Engineer: The target is a Mor transcription activator domain-containing protein from Flavobacterium, possibly a single domain of it: MTRYQTITTLGDSFLSLMGKGIIPVHLLDWKVYYEAYLKEAQNLHTKYTGRQKTMAATIVADEFDISRRTMFNIIAFMEG

The starting design is a 93-residue minibinder: SNIMDRIDPGYDFERFLDKAAARFKKLDAARERAAAKGRGDDDPEVERAQEDILDFVEDEARRVADNKDAQQFFYDLKRLLIEIFKYERRARQ

Co-folded model of the target and the binder:
């Protein structure tokens, strides 16, 4: 089970854990970025070959004003 | 308002949160002392504080062993915390 799936399984408790300082607050931002990436990768699937993930990561990084390297690190964390 | 209220309404989740938060404050203090010595999360006191948190979560999983959904919540949380601690160790290098 991926880290993203574990976060999703926690459901509403994810916010409670954050409010008590048990889970770092930036993980909420990372969840938002990763979900935007998944949506964008899905949208690009039908139009491009072999580069959808890199393009999706670039689009999301630009949208949220983070580096591509940071976005790839977030993706690697969520998928591990 | 949380998943534990639905799957195990007799479990005092707020008490769990308060006890966990206290242990995270001890972790923060250990990190401050390690930083004063020029050390990161590889400091033995920091590692002990992290292990105490993971042991606490596992103990709560054992206390609800008769409710598999509640037990799974705590194991999922423990697994996530292990990965967060690994990530934070690299970030604090």
């Amino acid at each position: 089970m991926t880290r993203y799936q574990t976060i999703t399984t926690l459901g509403d408790s994810f916010l409670s854990l954050m409010g008590k300082g048990i889970i770092p607050v930036h993980l909420l931002d990372w969840k938002v970025y990763y979900e935007a990436y998944l949506k964008e990768a899905q949208n690009l699937h039908t139009k491009y070959t072999g580069r959808q993930k890199t393009m999706a990561a670039t689009i999301v990084a630009d949208e949220f004003d983070i580096s591509r390297r940071t976005m790839f690190n977030i993706i690697a964390f969520m998928e591990g | 308002s949380n998943i534990m209220d639905r799957i195990d309404p007799g479990y005092d989740f707020e008490r769990f949160l308060d006890k966990a938060a206290a242990r995270f404050k001890k972790l923060d203090a250990a990190r401050e002392r390690a930083a004063a010595k020029g050390r990161g999360d590889d400091d033995p006191e920091v590692e002990r504080a992290q292990e105490d948190i993971l042991d606490f979560v596992e103990d709560e999983a054992r206390r609800v062993a008769d409710n598999k959904d509640a037990q799974q919540f705590f194991y999922d949380l423990k697994r996530l915390l292990i990965e967060i601690f690994k990530y934070e160790r690299r970030a604090r290098q």

How does it sit on the target?

Analyst: The predictions cannot place it reliably. All structures and outcomes here are computed, with no experiment behind them.

Engineer: How would D18N, in the binder's first helix, change the interaction?

Analyst: Asp18 has no assignable partner, and the predicted interaction stays about the same. Removing the charge leaves the placement unresolved, so the starting design remains the template, the best so far on which each mutant is built.

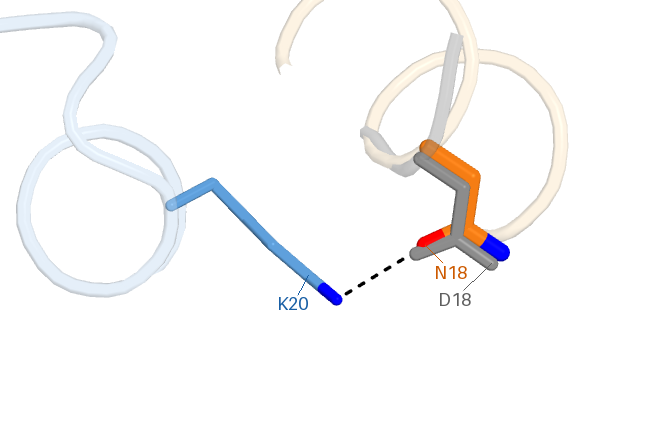
D18N is shown near target Lys20, with the old side chain gray, the new one orange and target residues blue. Here and below, any dashes link polar atoms that lie close in one sampled model; the text counts only contacts that most of the models share.

Engineer: Does D69G, in the third helix, make the association less stable?

Analyst: Asp69's contacts are equally uncertain. Predicted stability is about the same, and with glycine the binder still has no clear position. The template stays.

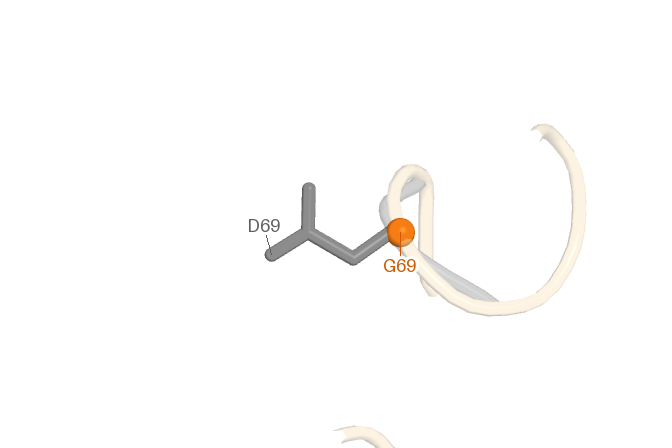
D69G is shown with no target residue close enough to draw.

Engineer: Could F73Y, also in the third helix, cost the binder some grip?

Analyst: Phe73 cannot be placed against the target either. With the replacement, the predicted grip tightens, and this mutant becomes the template. Tyr73 rests against target Leu10 and Ser13 and hydrogen-bonds to that serine. The added hydroxyl probably helps fix the ring in one position.

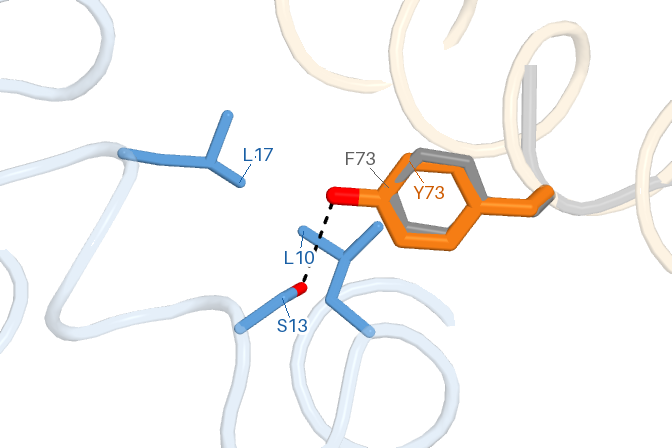
F73Y is shown with target Leu10, Ser13 and Leu17.

Engineer: What does I82T, further along that helix, do to affinity?

Analyst: Ile82 has no lasting contact with the target, and predicted affinity holds steady. Thr82 makes none either, which may explain the tolerance, although binder Ile84 now meets target Leu27. The replacement is not kept.

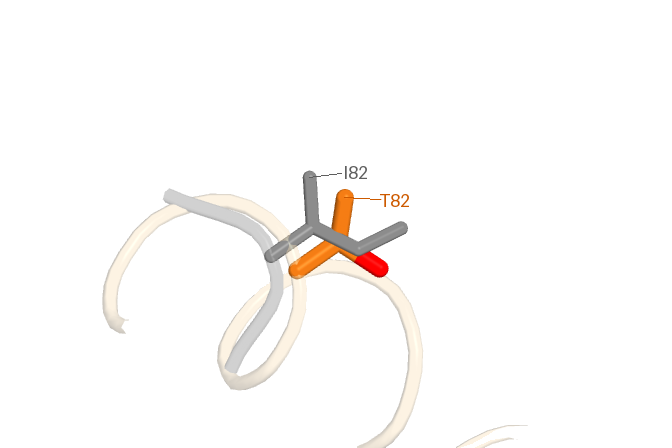
I82T is shown without target residues, none being near enough.

Engineer: Is binding enhanced by I3S, in the binder's N-terminal loop?

Analyst: Ile3 has a backbone hydrogen bond to target Asp12. Predicted binding is greatly diminished, and the mutant can no longer be placed reliably, so it is dropped. Serine has the same backbone atoms, which suggests that isoleucine's side chain helps position the loop.

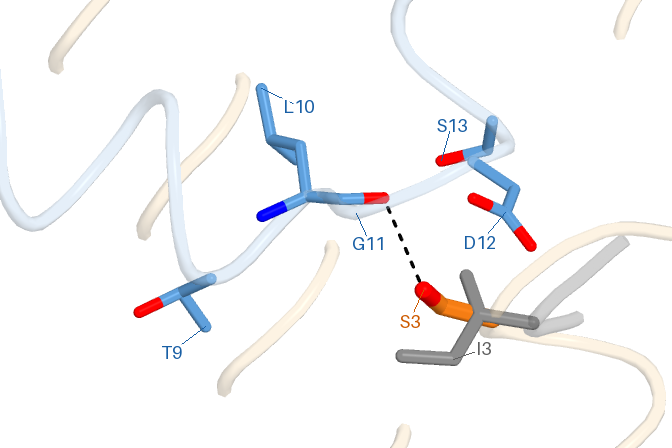
I3S is shown beside the target stretch from Thr9 to Ser13.

Engineer: I'm thinking about I7F, in the same loop. Worth it?

Analyst: Binder Ile7 makes no consistent target contact. Probably yes: a gain in binding is predicted, and I7F joins the template. Phe7 also stays off the target, but binder Ile3 now meets target Ser13, and binder Ile84 meets target Ile23. Binder Arg6 trades its salt bridge with target Asp12 for a hydrogen bond to target Thr9's backbone, while binder Asn2 leaves target Ser13. The benefit seems indirect, perhaps through a reseated loop.

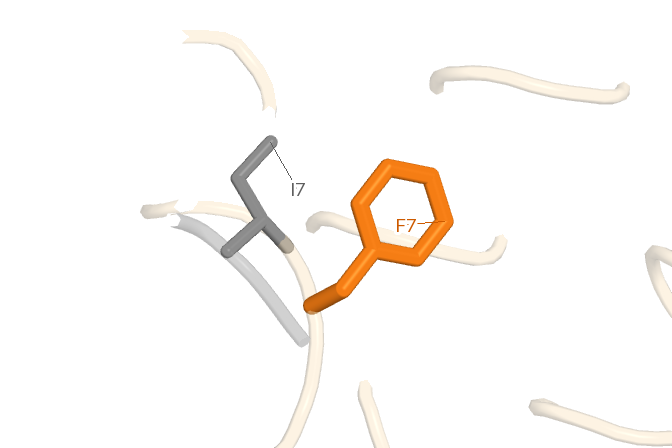
I7F is shown with no target residue in drawing range.

Engineer: How would F24A, in the first helix, change the interaction?

Analyst: Phe24 lies against target Ile22. The replacement is predicted to strengthen the interaction and is carried forward. Ala24 only grazes target Gly21 and Ile22, while binder Ala21 gains contact with target Lys20. Removing the bulky ring may let the helix settle closer.

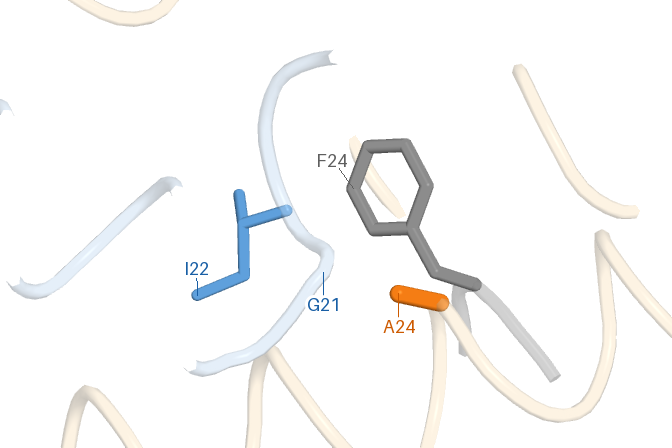
F24A is shown with target Gly21 and Ile22.

Engineer: Does D76S, in the third helix, make the association less stable?

Analyst: Asp76 hydrogen-bonds to target Thr9. Yes, the modelled association becomes less stable, so aspartate stays. Ser76 merely brushes target Thr6, Thr9 and Leu10, and is probably too short to keep the bond.

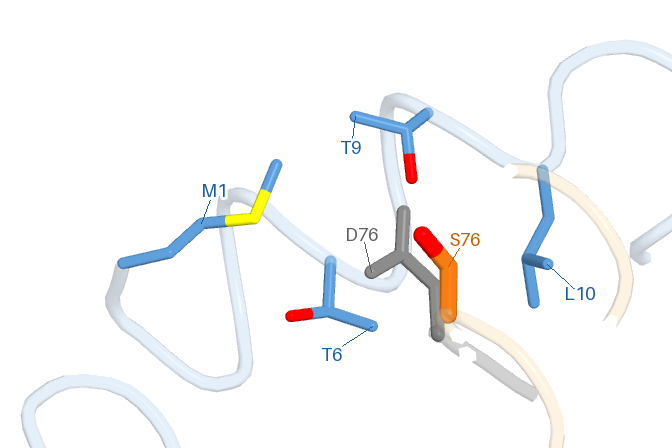
D76S is shown with target Met1, Thr6, Thr9 and Leu10.

Engineer: Could N2Y, in the N-terminal loop, cost some grip?

Analyst: Asn2 has only glancing contact with target Asp12. Yes, the predicted grip loosens sharply, and the template stands. Tyr2 skims target Ser13 and Ser16, while binder Ser1, Ile3 and Arg6 lose their holds on target Asp12, Ser13 and Thr9. New contacts form at target Ser16, Gly21 and Ile22, through binder Leu17, Ala24 and Ile53. The large side chain may dislodge the loop and shift the binder.

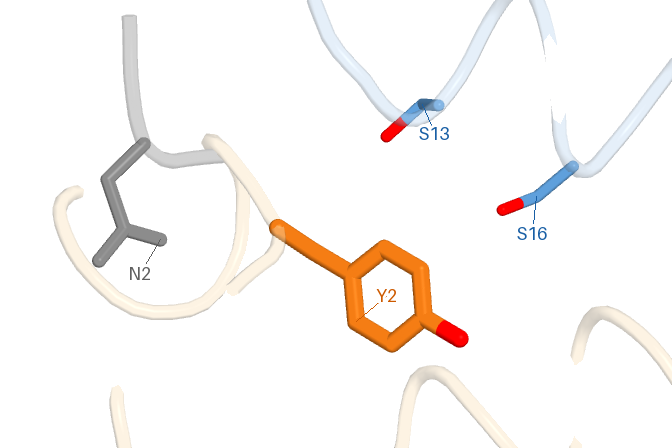
N2Y is shown with target Ser13 and Ser16, the old binder laid onto the new pose.

Engineer: What does N2H do to affinity?

Analyst: It replaces the same light touch on target Asp12, and predicted affinity does not meaningfully change. His2 touches Asp12 just as lightly, so the smaller ring apparently fits without adding anything. The template keeps Asn2.

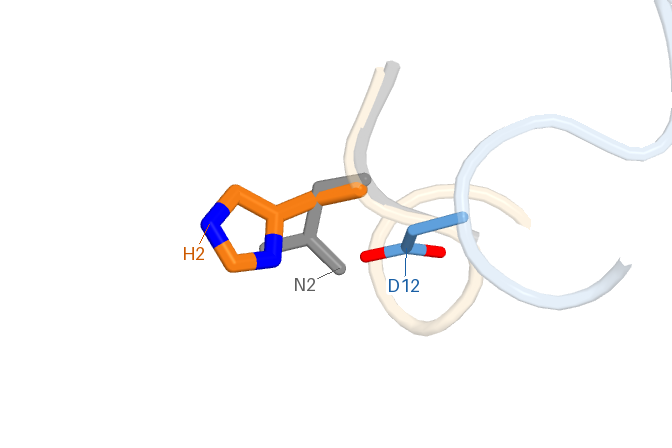
N2H is shown beside target Asp12.

Engineer: Is binding enhanced by L80W, in the third helix?

Analyst: Leu80 sits against target Ile7. No, predicted binding is greatly diminished, and leucine stays. Trp80 contacts target Arg3, Thr6, Ile7, Leu10, Phe14, Ile23 and Leu27, and hydrogen-bonds to Arg3's backbone. Binder Ile84 moves from target Ile23 to Leu27. These contacts alone don't explain the loss, though the indole may be too bulky for the helix to seat well.

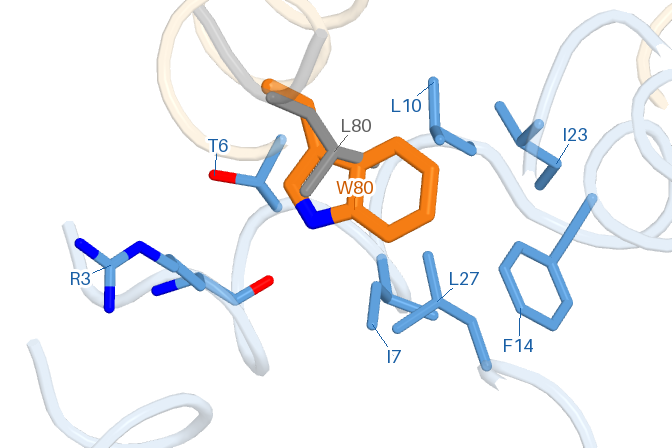
L80W is shown among target Arg3, Thr6, Ile7, Leu10, Phe14, Ile23 and Leu27.

Engineer: Would Y73F be worth it on this template?

Analyst: Tyr73 leans on target Leu10 and Ser13 and hydrogen-bonds to the latter. Probably not, as binding is predicted to fall. Phe73 keeps the packing but loses the bond, which points to the hydroxyl as the useful part. Tyrosine is retained.

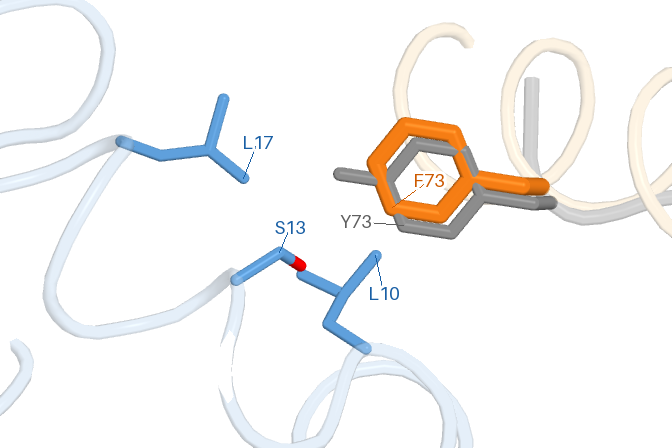
Y73F is shown with target Leu10, Ser13 and Leu17.

Engineer: How would R79G, in the third helix, change the interaction?

Analyst: Arg79 hydrogen-bonds to target Thr6. The replacement is expected to weaken the interaction severely and is not kept. Gly79 has no stable target contact, the holds of binder Ser1, Ile3 and Arg6 disappear, and the contacts gained elsewhere match those with N2Y. Losing the bond, along with glycine's tendency to loosen helices, probably lets the binder shift.

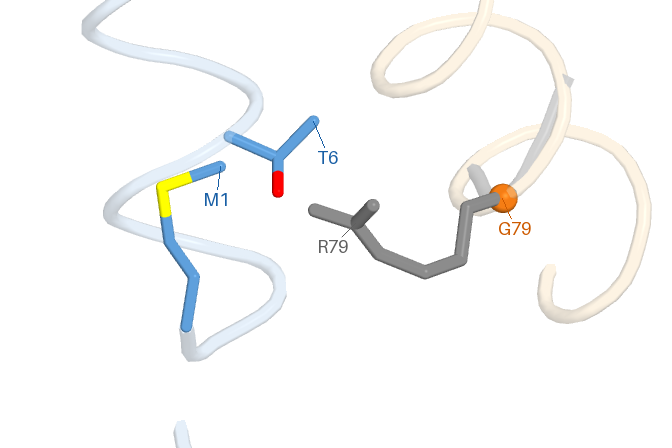
R79G is shown with target Met1 and Thr6.

Engineer: Does L17S, in the first helix, make the association less stable?

Analyst: Binder Leu17 nestles against the target's own Leu17 and Lys20. Yes, predicted stability drops steeply, so the template is unchanged. Ser17 reaches only Lys20, and binder Asp76 loses its bond to target Thr9. Binder Ile84 slides from target Ile23 to Leu27, and binder Ala24 and Ile53 meet target Gly21 and Ile22. A small polar side chain probably cannot cover this hydrophobic patch.

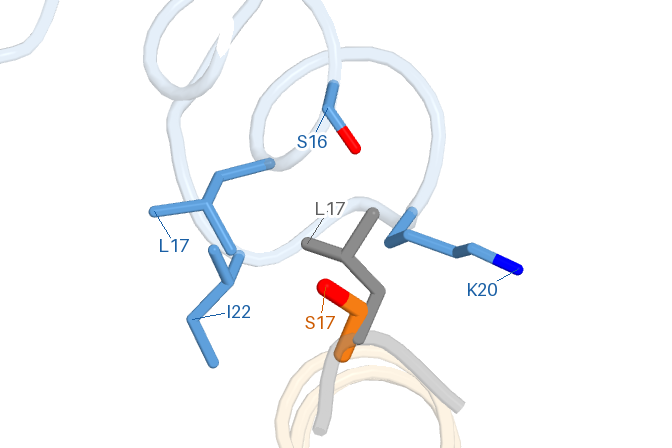
L17S is shown with target Ser16, Leu17, Lys20 and Ile22.

Engineer: Could Y73K cost some grip?

Analyst: Tyr73 supplies packing against target Leu10 and Ser13, plus the serine hydrogen bond. Yes, the modelled grip loosens, and tyrosine stays. Lys73 lies against target Thr9 instead. Binder Ile3 and Leu17 pick up contacts, but binder Ser1 and Arg6 lose their hydrogen bonds, and binder Glu14 its salt bridge to target Lys20. A flexible, charged chain seems a poor substitute for a hydroxyl-bearing ring.

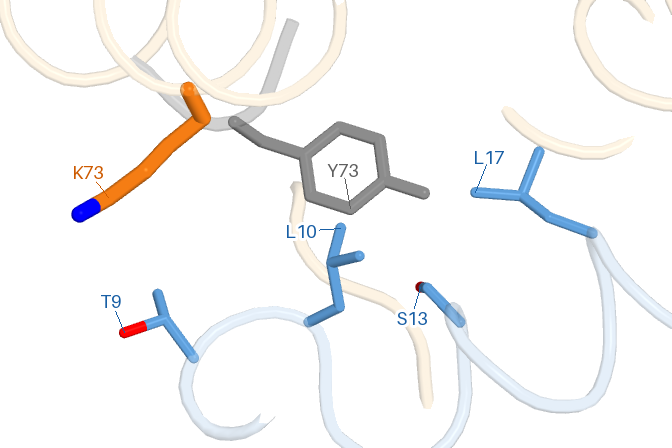
Y73K is shown with target Thr9, Leu10, Ser13 and Leu17.

Engineer: What does I3L, in the N-terminal loop, do to affinity?

Analyst: In this template, Ile3 rests on target Ser13. The replacement lowers predicted affinity greatly and is dropped. Leu3 hardly reaches target Thr9, and the hydrogen bonds of binder Ser1 and Arg6 and the Glu14 salt bridge are lost. Contacts again appear at target Ser16, Gly21 and Ile22. Since serine and leucine both fare badly, the loop probably depends on isoleucine's particular branched shape.

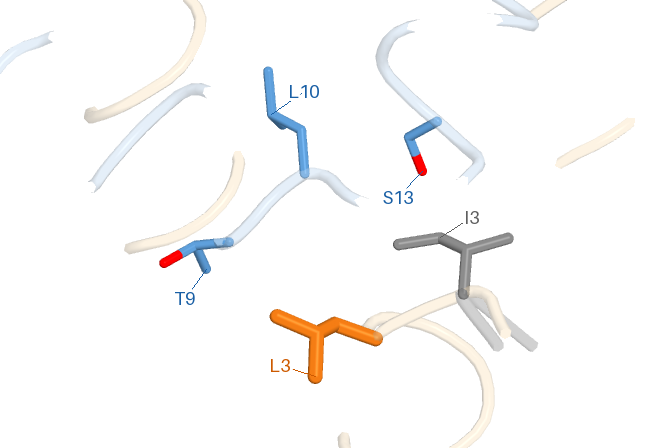
I3L is shown with target Thr9, Leu10 and Ser13.

Engineer: Which design comes out best overall?

Analyst: The one carrying I7F/F24A/F73Y, predicted to bind far better than the start, with a confidently modelled interface: SNIMDRFDPGYDFERFLDKAAARAKKLDAARERAAAKGRGDDDPEVERAQEDILDFVEDEARRVADNKDAQQYFYDLKRLLIEIFKYERRARQ

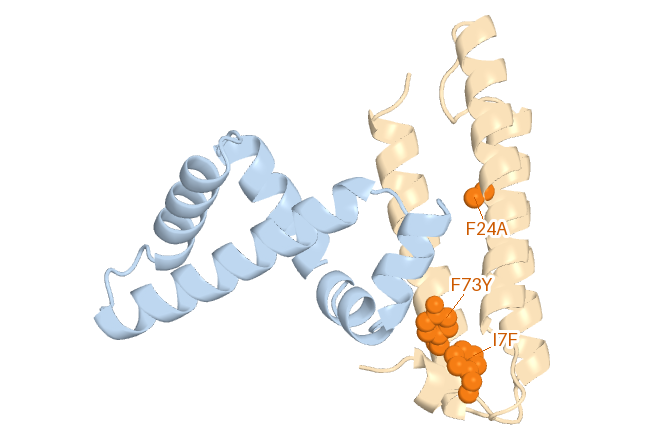
The whole final complex is shown with the target pale blue, the binder pale orange and the side chains of I7F/F24A/F73Y as orange spheres.

Engineer: So what does this target want from a binder?

Analyst: The predictions favor hydrophobic packing flanked by well-placed polar contacts. On the binder's third helix, that means tyrosine at 73 for target Leu10 and Ser13, a moderately sized leucine at 80 for target Ile7, and Asp76 and Arg79 to hydrogen-bond with target Thr9 and Thr6. Untested by replacement, binder Leu77, Ile84 and Tyr87 cover target Leu17, Ile23 with Pro24, and Trp30, respectively, while binder Glu83 pairs with target Arg3.

On the first helix, they favor hydrophobic Leu17 and a small residue at 24, with acidic Glu14 and Asp18 forming salt bridges to target Lys20. In the loop, they favor isoleucine at 3 and phenylalanine at 7, with binder Ser1 and Arg6 bonded to the target's backbone.

They disfavor tyrosine at 2, tryptophan at 80, serine or leucine at 3, losing the tyrosine at 73, and trimming positions 17, 76 or 79 to a tiny side chain. Touching more of the target does not by itself improve predicted binding.